# Editing a minibinder against zinc-containing ferredoxin

A tryptophan on a strand of zinc-containing ferredoxin stands out in a site otherwise built from loops and helices. The binder facing it has 64 residues and three helices.

Target sequence: MVKLEELDFKPKPIDEHFLENDKDYPVTGQHNGHDVRAEGMQRLDADGKPYPTKLGIHGTHVAVDWDCCIADGACMDVCPVNLYEWNLNPGKSGTGNDHKIQKGSEEWNKYRTDKCDPVRESDCIFCMACESVCPVRAIKITP

Starting binder: WEYFFAYLTHFFEVLGASEELIEEAVEEFEEEVEEAPEDLTFDEKLELYREARRRWKRRWEASQ

In silico complex, binder last:
Amino acid sequence: MVKLEELDFKPKPIDEHFLENDKDYPVTGQHNGHDVRAEGMQRLDADGKPYPTKLGIHGTHVAVDWDCCIADGACMDVCPVNLYEWNLNPGKSGTGNDHKIQKGSEEWNKYRTDKCDPVRESDCIFCMACESVCPVRAIKITP
Amino acid sequence: WEYFFAYLTHFFEVLGASEELIEEAVEEFEEEVEEAPEDLTFDEKLELYREARRRWKRRWEASQ
């Protein structure tokens, strides 16, 4: 049985202190009413390699690092209040997929790499299940 | 495919499922992978993994 620690792909878990670090995680925009931080900034994975995307961290009280997110969907499967929605294919994550698929092509619909969008973060009941089930630890809940 | 086996295992370990249930889930998914067409896109592989995870989550919940 293959375990997470045996894999050579290692996106860096979301910085648990990102809210305290405006230098590395400045608010760069808004999406669906929540802050987006570090969008457009090149960040590094756990091995020091550049992420293929510069999507940043989305949300504040329920935050998803979109450069870390691999479109696993476990967070949505466990959230009791269904606060997440998929944001369709804003870019490839660290799943090994290539960014070269043209938006709007037939291949775009087949090779989408969605990101977990905390659109209703205000509904969070702070159960912490989504943090735990995410295999790459892309999610941080801050009550 | 290897990443998905690890992710499936992780999900049920976090939920507190028994090693026996996890082994059954992974073994069933291994069989599905062996029967799958070799030309699947990444998104198609991802959907197979997500469906297996949801199927076994329902089974695990029913066993509680």

Every structure and binding outcome here comes from computation, with nothing measured. Each candidate is made from the template, meaning the best design so far. Edited residues always belong to the binder.

## Phe42→Tyr

Problem: Phe42, in helix 3, rests against target Thr95. How does Phe42→Tyr fare compared with the template?

Solution: Predicted binding is about equal, so the template stays. The tyrosine only grazes target Ile70 and Thr113, and its added hydroxyl finds no steady hydrogen bond.

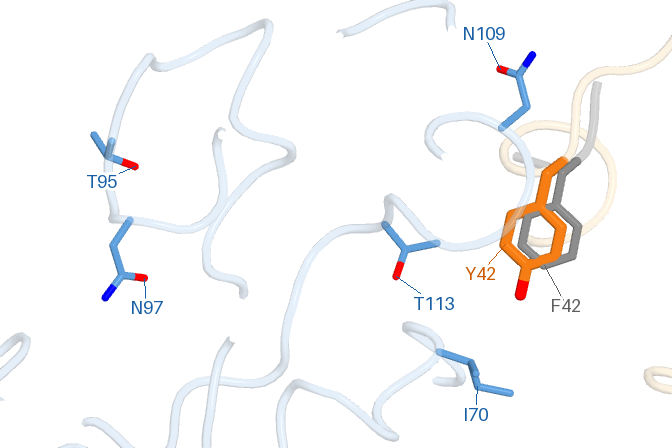
Phe42→Tyr, with the old side chain gray, the new one orange, and target residues including Ile70, Thr95 and Thr113 blue. In every panel, a dashed line is a polar contact in that particular model; the description keeps to bonds found in a majority of the models.

## Phe5→Met/Leu48→Ile/Ala52→Val

Problem: Phe5 in helix 1 brushes target Val2, while Leu48 and Ala52 in helix 3 make no lasting target contact. Is Phe5→Met/Leu48→Ile/Ala52→Val worse at binding than the template?

Solution: No, it is predicted to be better and becomes the template. None of the new side chains steadily touches the target. Packing within the binder may improve, but no single edit can take the credit.

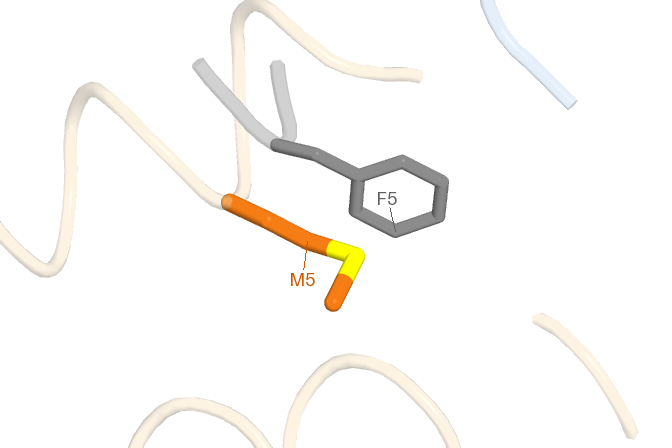
Phe5→Met, with no target residue near enough to draw.

## Glu2→Arg

Problem: Glu2, in helix 1, grazes target Val2. Claim: the Glu2→Arg candidate and the template bind about equally. True or false?

Solution: True, as modelled, and the template stays. Arginine only skims target Val2 and Leu7, which suggests that charge matters little here.

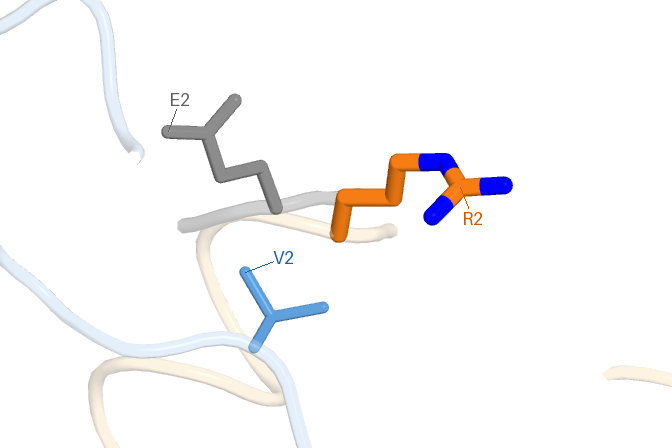
Glu2→Arg beside target Val2, with the old binder overlaid on the new pose.

## Leu15→Phe

Problem: Leu15, in helix 1, has no steady target partner. What would you expect from Leu15→Phe?

Solution: Expect weaker binding, likely. The ring reaches target Val78 and Val133, but binder Phe11 already covers both, so crowding may outweigh the added contact.

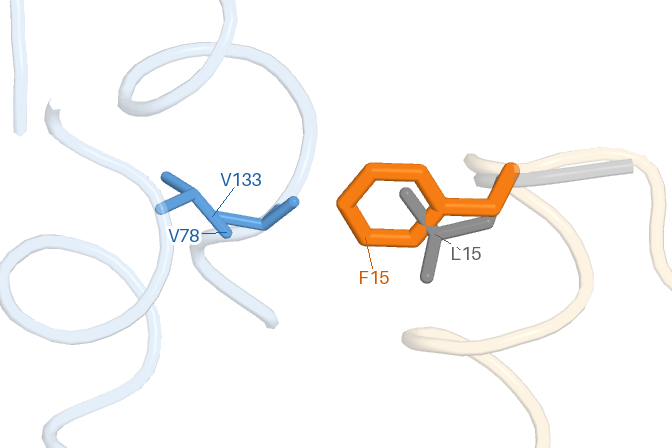
Leu15→Phe beside target Val78 and Val133, with the old binder overlaid on the new pose.

## Arg53→Tyr

Problem: Arg53, in helix 3, forms salt bridges with target Asp72 and Asp77, hydrogen-bonds to the Asp72 backbone and lies against Ala74. True or false: Arg53→Tyr would cost some binding.

Solution: True, predicted binding falls. The candidate cannot be placed reliably, so its contacts are unknown, but a neutral ring cannot replace salt bridges.

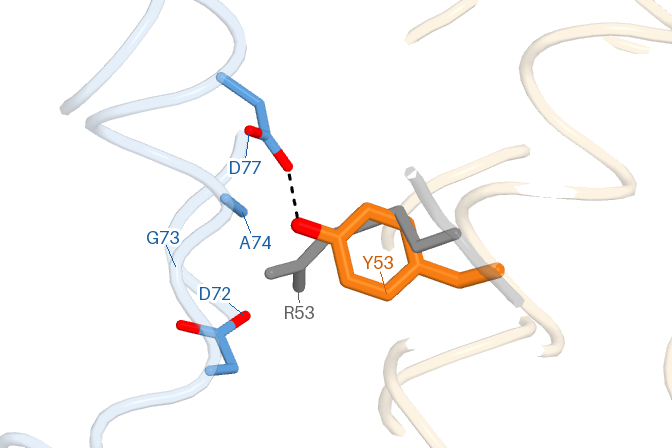
Arg53→Tyr with target Asp72, Ala74 and Asp77.

## Lys57→Gly

Problem: Lys57, in helix 3, hydrogen-bonds to the backbone of target Asp77 and leans on Val78. How does Lys57→Gly fare?

Solution: It fares worse in the prediction. Glycine keeps neither contact, and its flexibility may also loosen the helix.

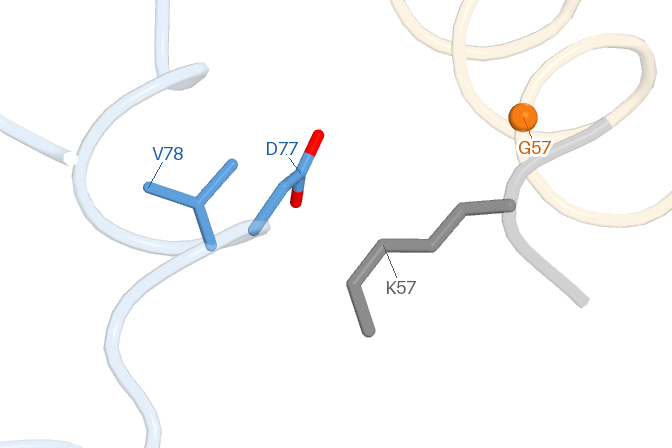
Lys57→Gly with target Asp77 and Val78.

## Arg50→Glu

Problem: Arg50, in helix 3, hydrogen-bonds to the target backbone at Ala71 and Asp72 and rests on Trp86, close to the target's like-charged Arg112. Is Arg50→Glu worse than the template?

Solution: Yes, computed binding is weaker. Glutamate hardly reaches target Ala71, Asp72 and Trp86. It cannot donate hydrogen bonds to backbone carbonyls, a loss that probably outweighs any relief from repulsion.

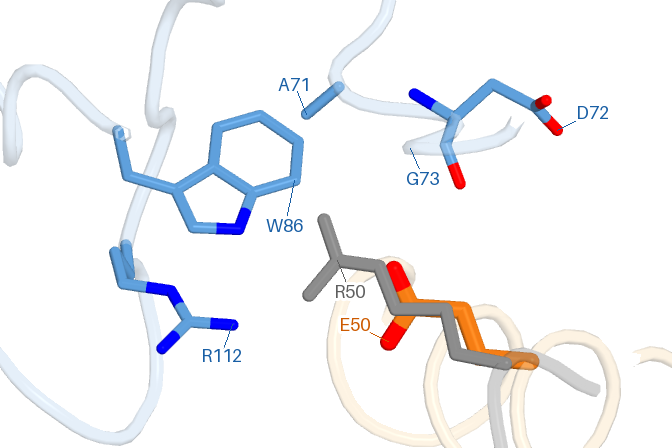
Arg50→Glu with target Ala71, Asp72, Trp86 and Arg112.

## Arg53→Lys

Problem: Arg53 spans target Asp72 and Asp77 and touches Ala74. Claim: Arg53→Lys leaves binding about equal. True or false?

Solution: False; it is predicted to bind worse. Lysine keeps the salt bridges and the backbone hydrogen bond but loses contact with target Ala74. Charge alone seems insufficient, and arginine's broad, flat guanidinium group may fit better.

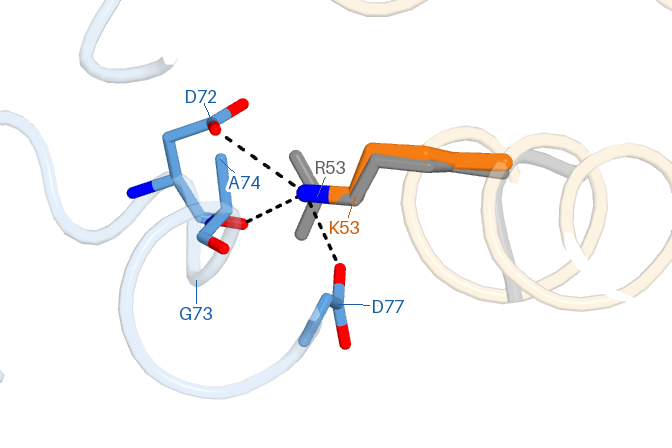
Arg53→Lys with target Asp72, Ala74 and Asp77.

## Thr41→Leu/Glu47→Asp/Arg53→Thr

Problem: Thr41 in a loop and Glu47 in helix 3 lack steady target contacts, while Arg53 pairs with target Asp72 and Asp77. What would you expect from Thr41→Leu/Glu47→Asp/Arg53→Thr?

Solution: Expect much weaker binding, with no dependable pose. Losing the arginine is a plausible cause, although the other edits may contribute.

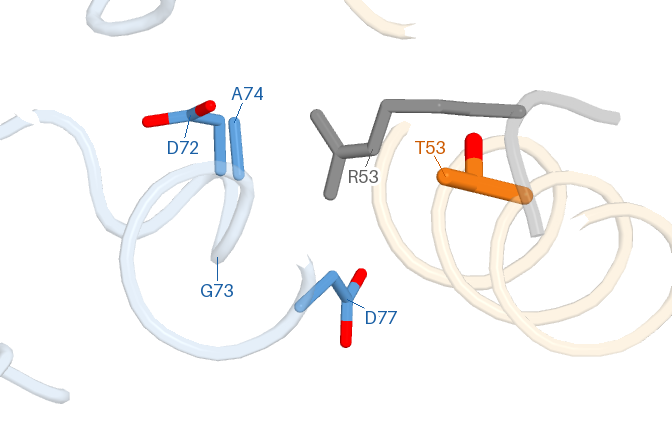
Arg53→Thr with target Asp72, Ala74 and Asp77.

## Tyr49→His/Arg50→Trp/Arg54→Tyr

Problem: Along helix 3, Tyr49 hydrogen-bonds to target Asp72, Arg50 meets target Ala71, Asp72 and Trp86, and Arg54 touches target Asp77. True or false: Tyr49→His/Arg50→Trp/Arg54→Tyr would cost binding.

Solution: True, the predicted loss is large and the placement uncertain. Trading positive charges for bulky rings probably suits this acidic patch poorly, but the edits' effects cannot be separated.

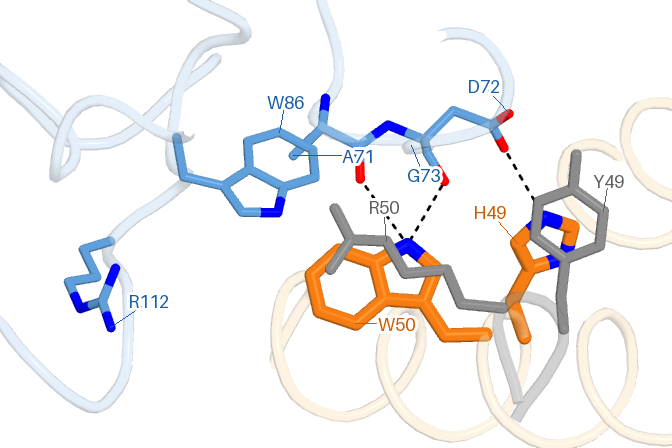
Arg50→Trp and Tyr49→His with target Ala71, Asp72 and Trp86.

## Arg50→Gly

Problem: Arg50 holds the target backbone at Ala71 and Asp72 and lies on Trp86. How does Arg50→Gly compare with the template?

Solution: It is modelled to bind worse, with no lasting contact from the glycine. Together with the glutamate result, this suggests that arginine's reach and hydrogen bonds matter.

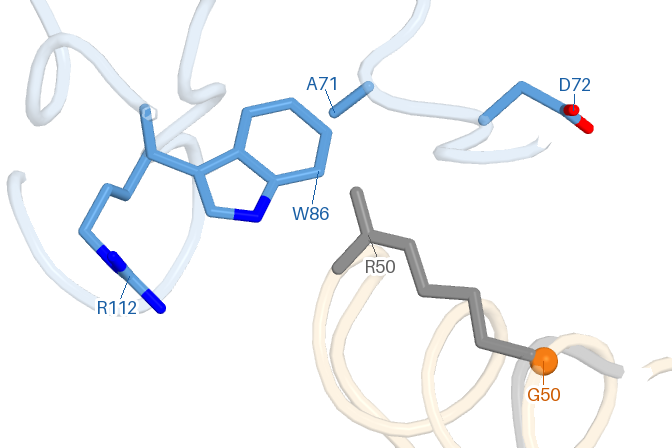
Arg50→Gly with target Ala71, Asp72 and Trp86.

## His10→Val

Problem: His10, in helix 1, hydrogen-bonds to the backbone of target Ser132 and nestles against Val133 and Pro135. Is His10→Val worse at binding?

Solution: Yes, far worse by prediction, and no trustworthy pose emerges. Valine is shorter, has no side-chain hydrogen bond to offer and is a poor helix former, any of which could contribute.

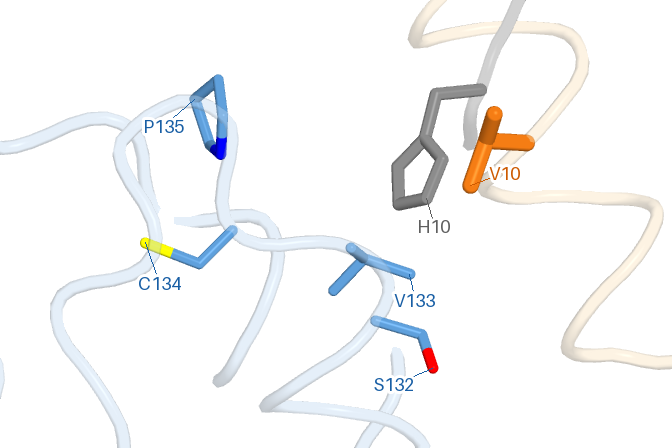
His10→Val with target Ser132, Val133 and Pro135.

## Arg53→Leu

Problem: Arg53 touches target Ala74 while bridging Asp72 and Asp77. Claim: Arg53→Leu binds about as well as the template. True or false?

Solution: False; predicted binding is far weaker and the pose unresolved. Leucine suits a helix, but presumably leaves the target's carboxylates without a needed partner.

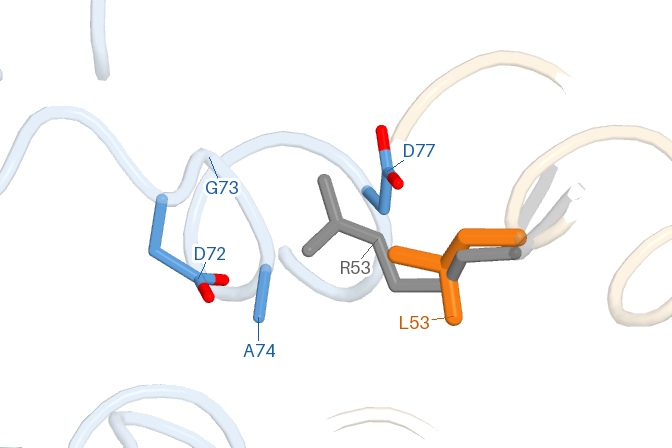
Arg53→Leu overlaid on the earlier pose, with target Asp72 and Asp77.

## Arg53→Phe

Problem: Arg53 engages both the backbone and the side chain of target Asp72, as well as Asp77. What would you expect from Arg53→Phe?

Solution: Expect much weaker binding, again without a reliable placement. A flat side chain apparently does little here without charge or hydrogen-bond donors.

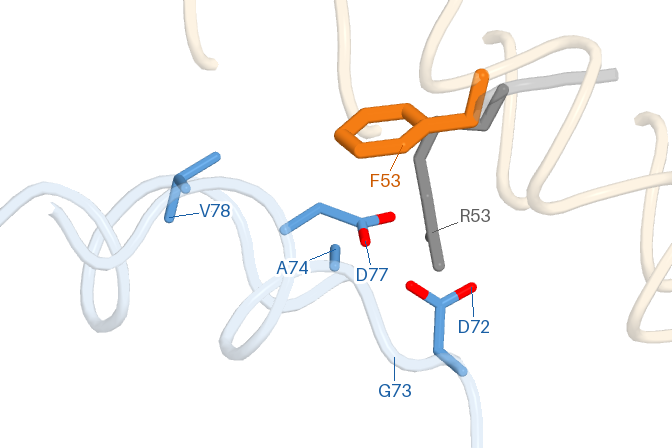
Arg53→Phe with target Asp72, Asp77 and Val78.

## Trp1→Ser

Problem: Trp1, in the loop at the binder's N-terminus, has no steady target contact. True or false: Trp1→Ser would cost some binding.

Solution: False; the predicted gain is large, and this candidate becomes the template. Serine has no steady partner either, though binder Glu2 now settles against target Val2. Serine may help cap helix 1, but the contacts do not explain so large a gain.

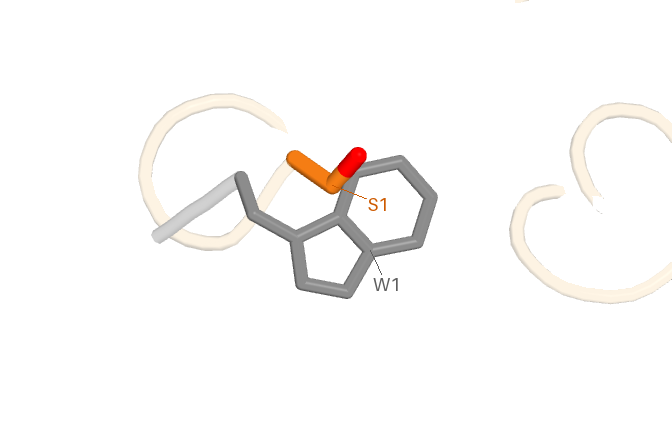
Trp1→Ser, with the old binder overlaid on the new pose and no target residue near enough to draw.

## Glu13→Arg

Problem: Glu13, in helix 1, forms a salt bridge with target Lys3. How does Glu13→Arg fare?

Solution: About equally in the prediction, so the template stays. Arginine finds no lasting partner, and some helix 1 packing on target Val2, Leu4 and Phe9 disappears. The salt bridge seems dispensable, though the contacts do not show why these losses are tolerated.

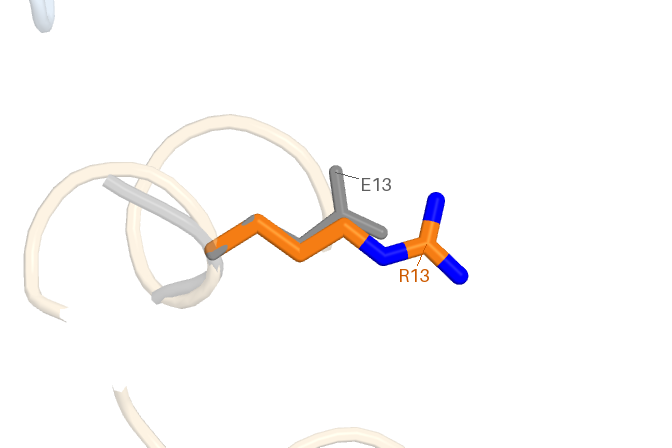
Glu13→Arg, with the old binder overlaid on the new pose and no target residue within drawing range.

## Arg53→Gln

Problem: In this template, Arg53 bridges target Asp72 and Asp77, hydrogen-bonds to the Asp72 and Gly73 backbone, and rests on Gly73 and Ala74. Is Arg53→Gln worse?

Solution: Yes, computed binding is far worse. Glutamine only skims those residues. Binder Tyr49 also loses its hydrogen bond to target Asp72, and binder Arg54 lets go of target Asp77, suggesting that Arg53 holds its neighbours against the target.

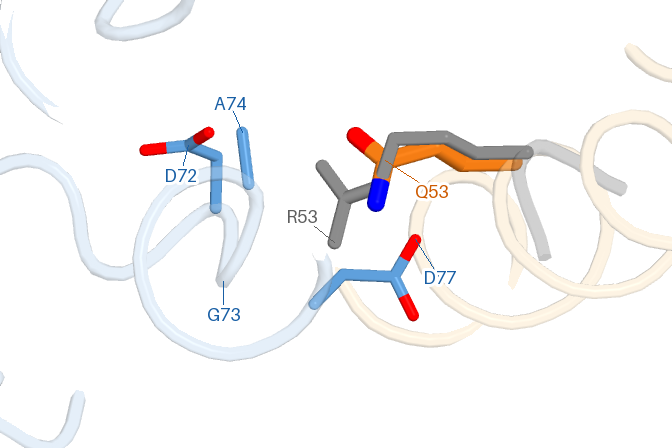
Arg53→Gln with target Asp72, Gly73, Ala74 and Asp77.

## Phe42→Tyr

Problem: Phe42 now lies against target Asn109 and Arg112. Claim: Phe42→Tyr and the present template bind about equally. True or false?

Solution: False; it is predicted to bind better and becomes the template. Tyrosine keeps only the contact with target Asn109, so the contacts do not explain the gain. The same edit was neutral earlier, and the ring's changed surroundings may better suit a polar tip.

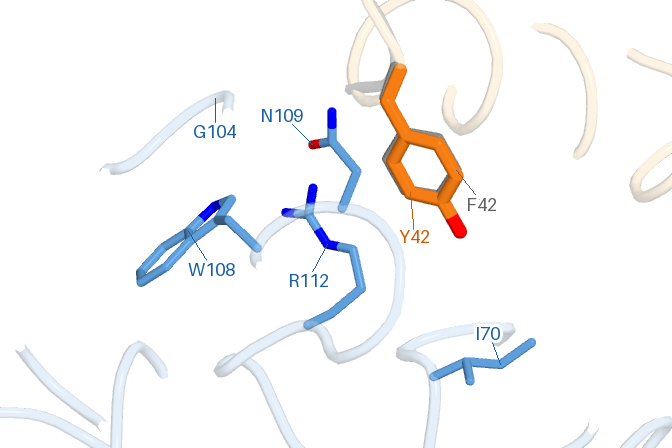
Phe42→Tyr with target Trp108, Asn109 and Arg112.

## Tyr49→Phe/Arg50→Ser/Arg53→His

Problem: Tyr49 hydrogen-bonds to target Asp72, Arg50 meets target Ala71 and Trp86, and Arg53 bridges target Asp72 and Asp77. What would you expect from Tyr49→Phe/Arg50→Ser/Arg53→His?

Solution: Expect far weaker binding and no settled pose. Removing the hydroxyl and both arginines probably dismantles the polar network, though each edit's share is unknown.

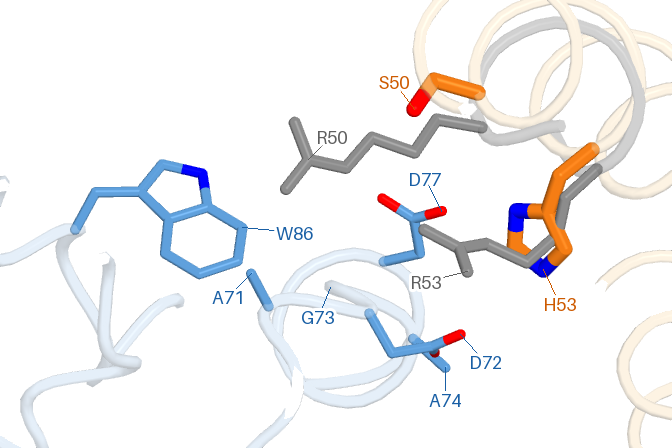
Arg53→His and Arg50→Ser overlaid on the earlier pose, with target Asp72, Asp77 and Trp86.

## Trp1→Ser/Phe5→Met/Phe42→Tyr/Leu48→Ile/Ala52→Val

The best design carries these five edits. It is predicted to bind far better than the starting binder, and its interface is modelled with confidence.

Final binder: SEYFMAYLTHFFEVLGASEELIEEAVEEFEEEVEEAPEDLTYDEKLEIYREVRRRWKRRWEASQ

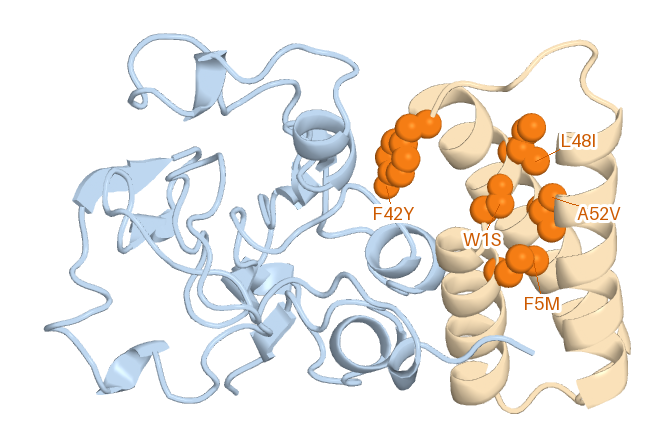
The final complex, with the target pale blue, the binder pale orange and the changed side chains as orange spheres.

## What this target wants

On binder helix 3, the predictions favor long, positive hydrogen-bond donors facing target Asp72, Asp77 and the nearby backbone. Arg53 is the clearest case, since every replacement tried falls short, even lysine. Binder Arg50, over target Trp86, and binder Lys57 are also worth keeping. Binder Tyr49 and Arg54 join this network but are never edited alone.

On helix 1, the predictions favor His10, which combines ring packing with a hydrogen bond to the target backbone. Binder Tyr3, Ala6, Tyr7, Phe11 and Val14 cover largely nonpolar target surface, although no candidate tests them.

The predicted gains come away from this core: serine at binder position 1, tyrosine at 42 in the later template, and the joint edits at 5, 48 and 52. The predictions favor keeping the core intact and avoiding neutral side chains at 53, glutamate at 50, glycine at 50 or 57, valine at 10 and phenylalanine at 15.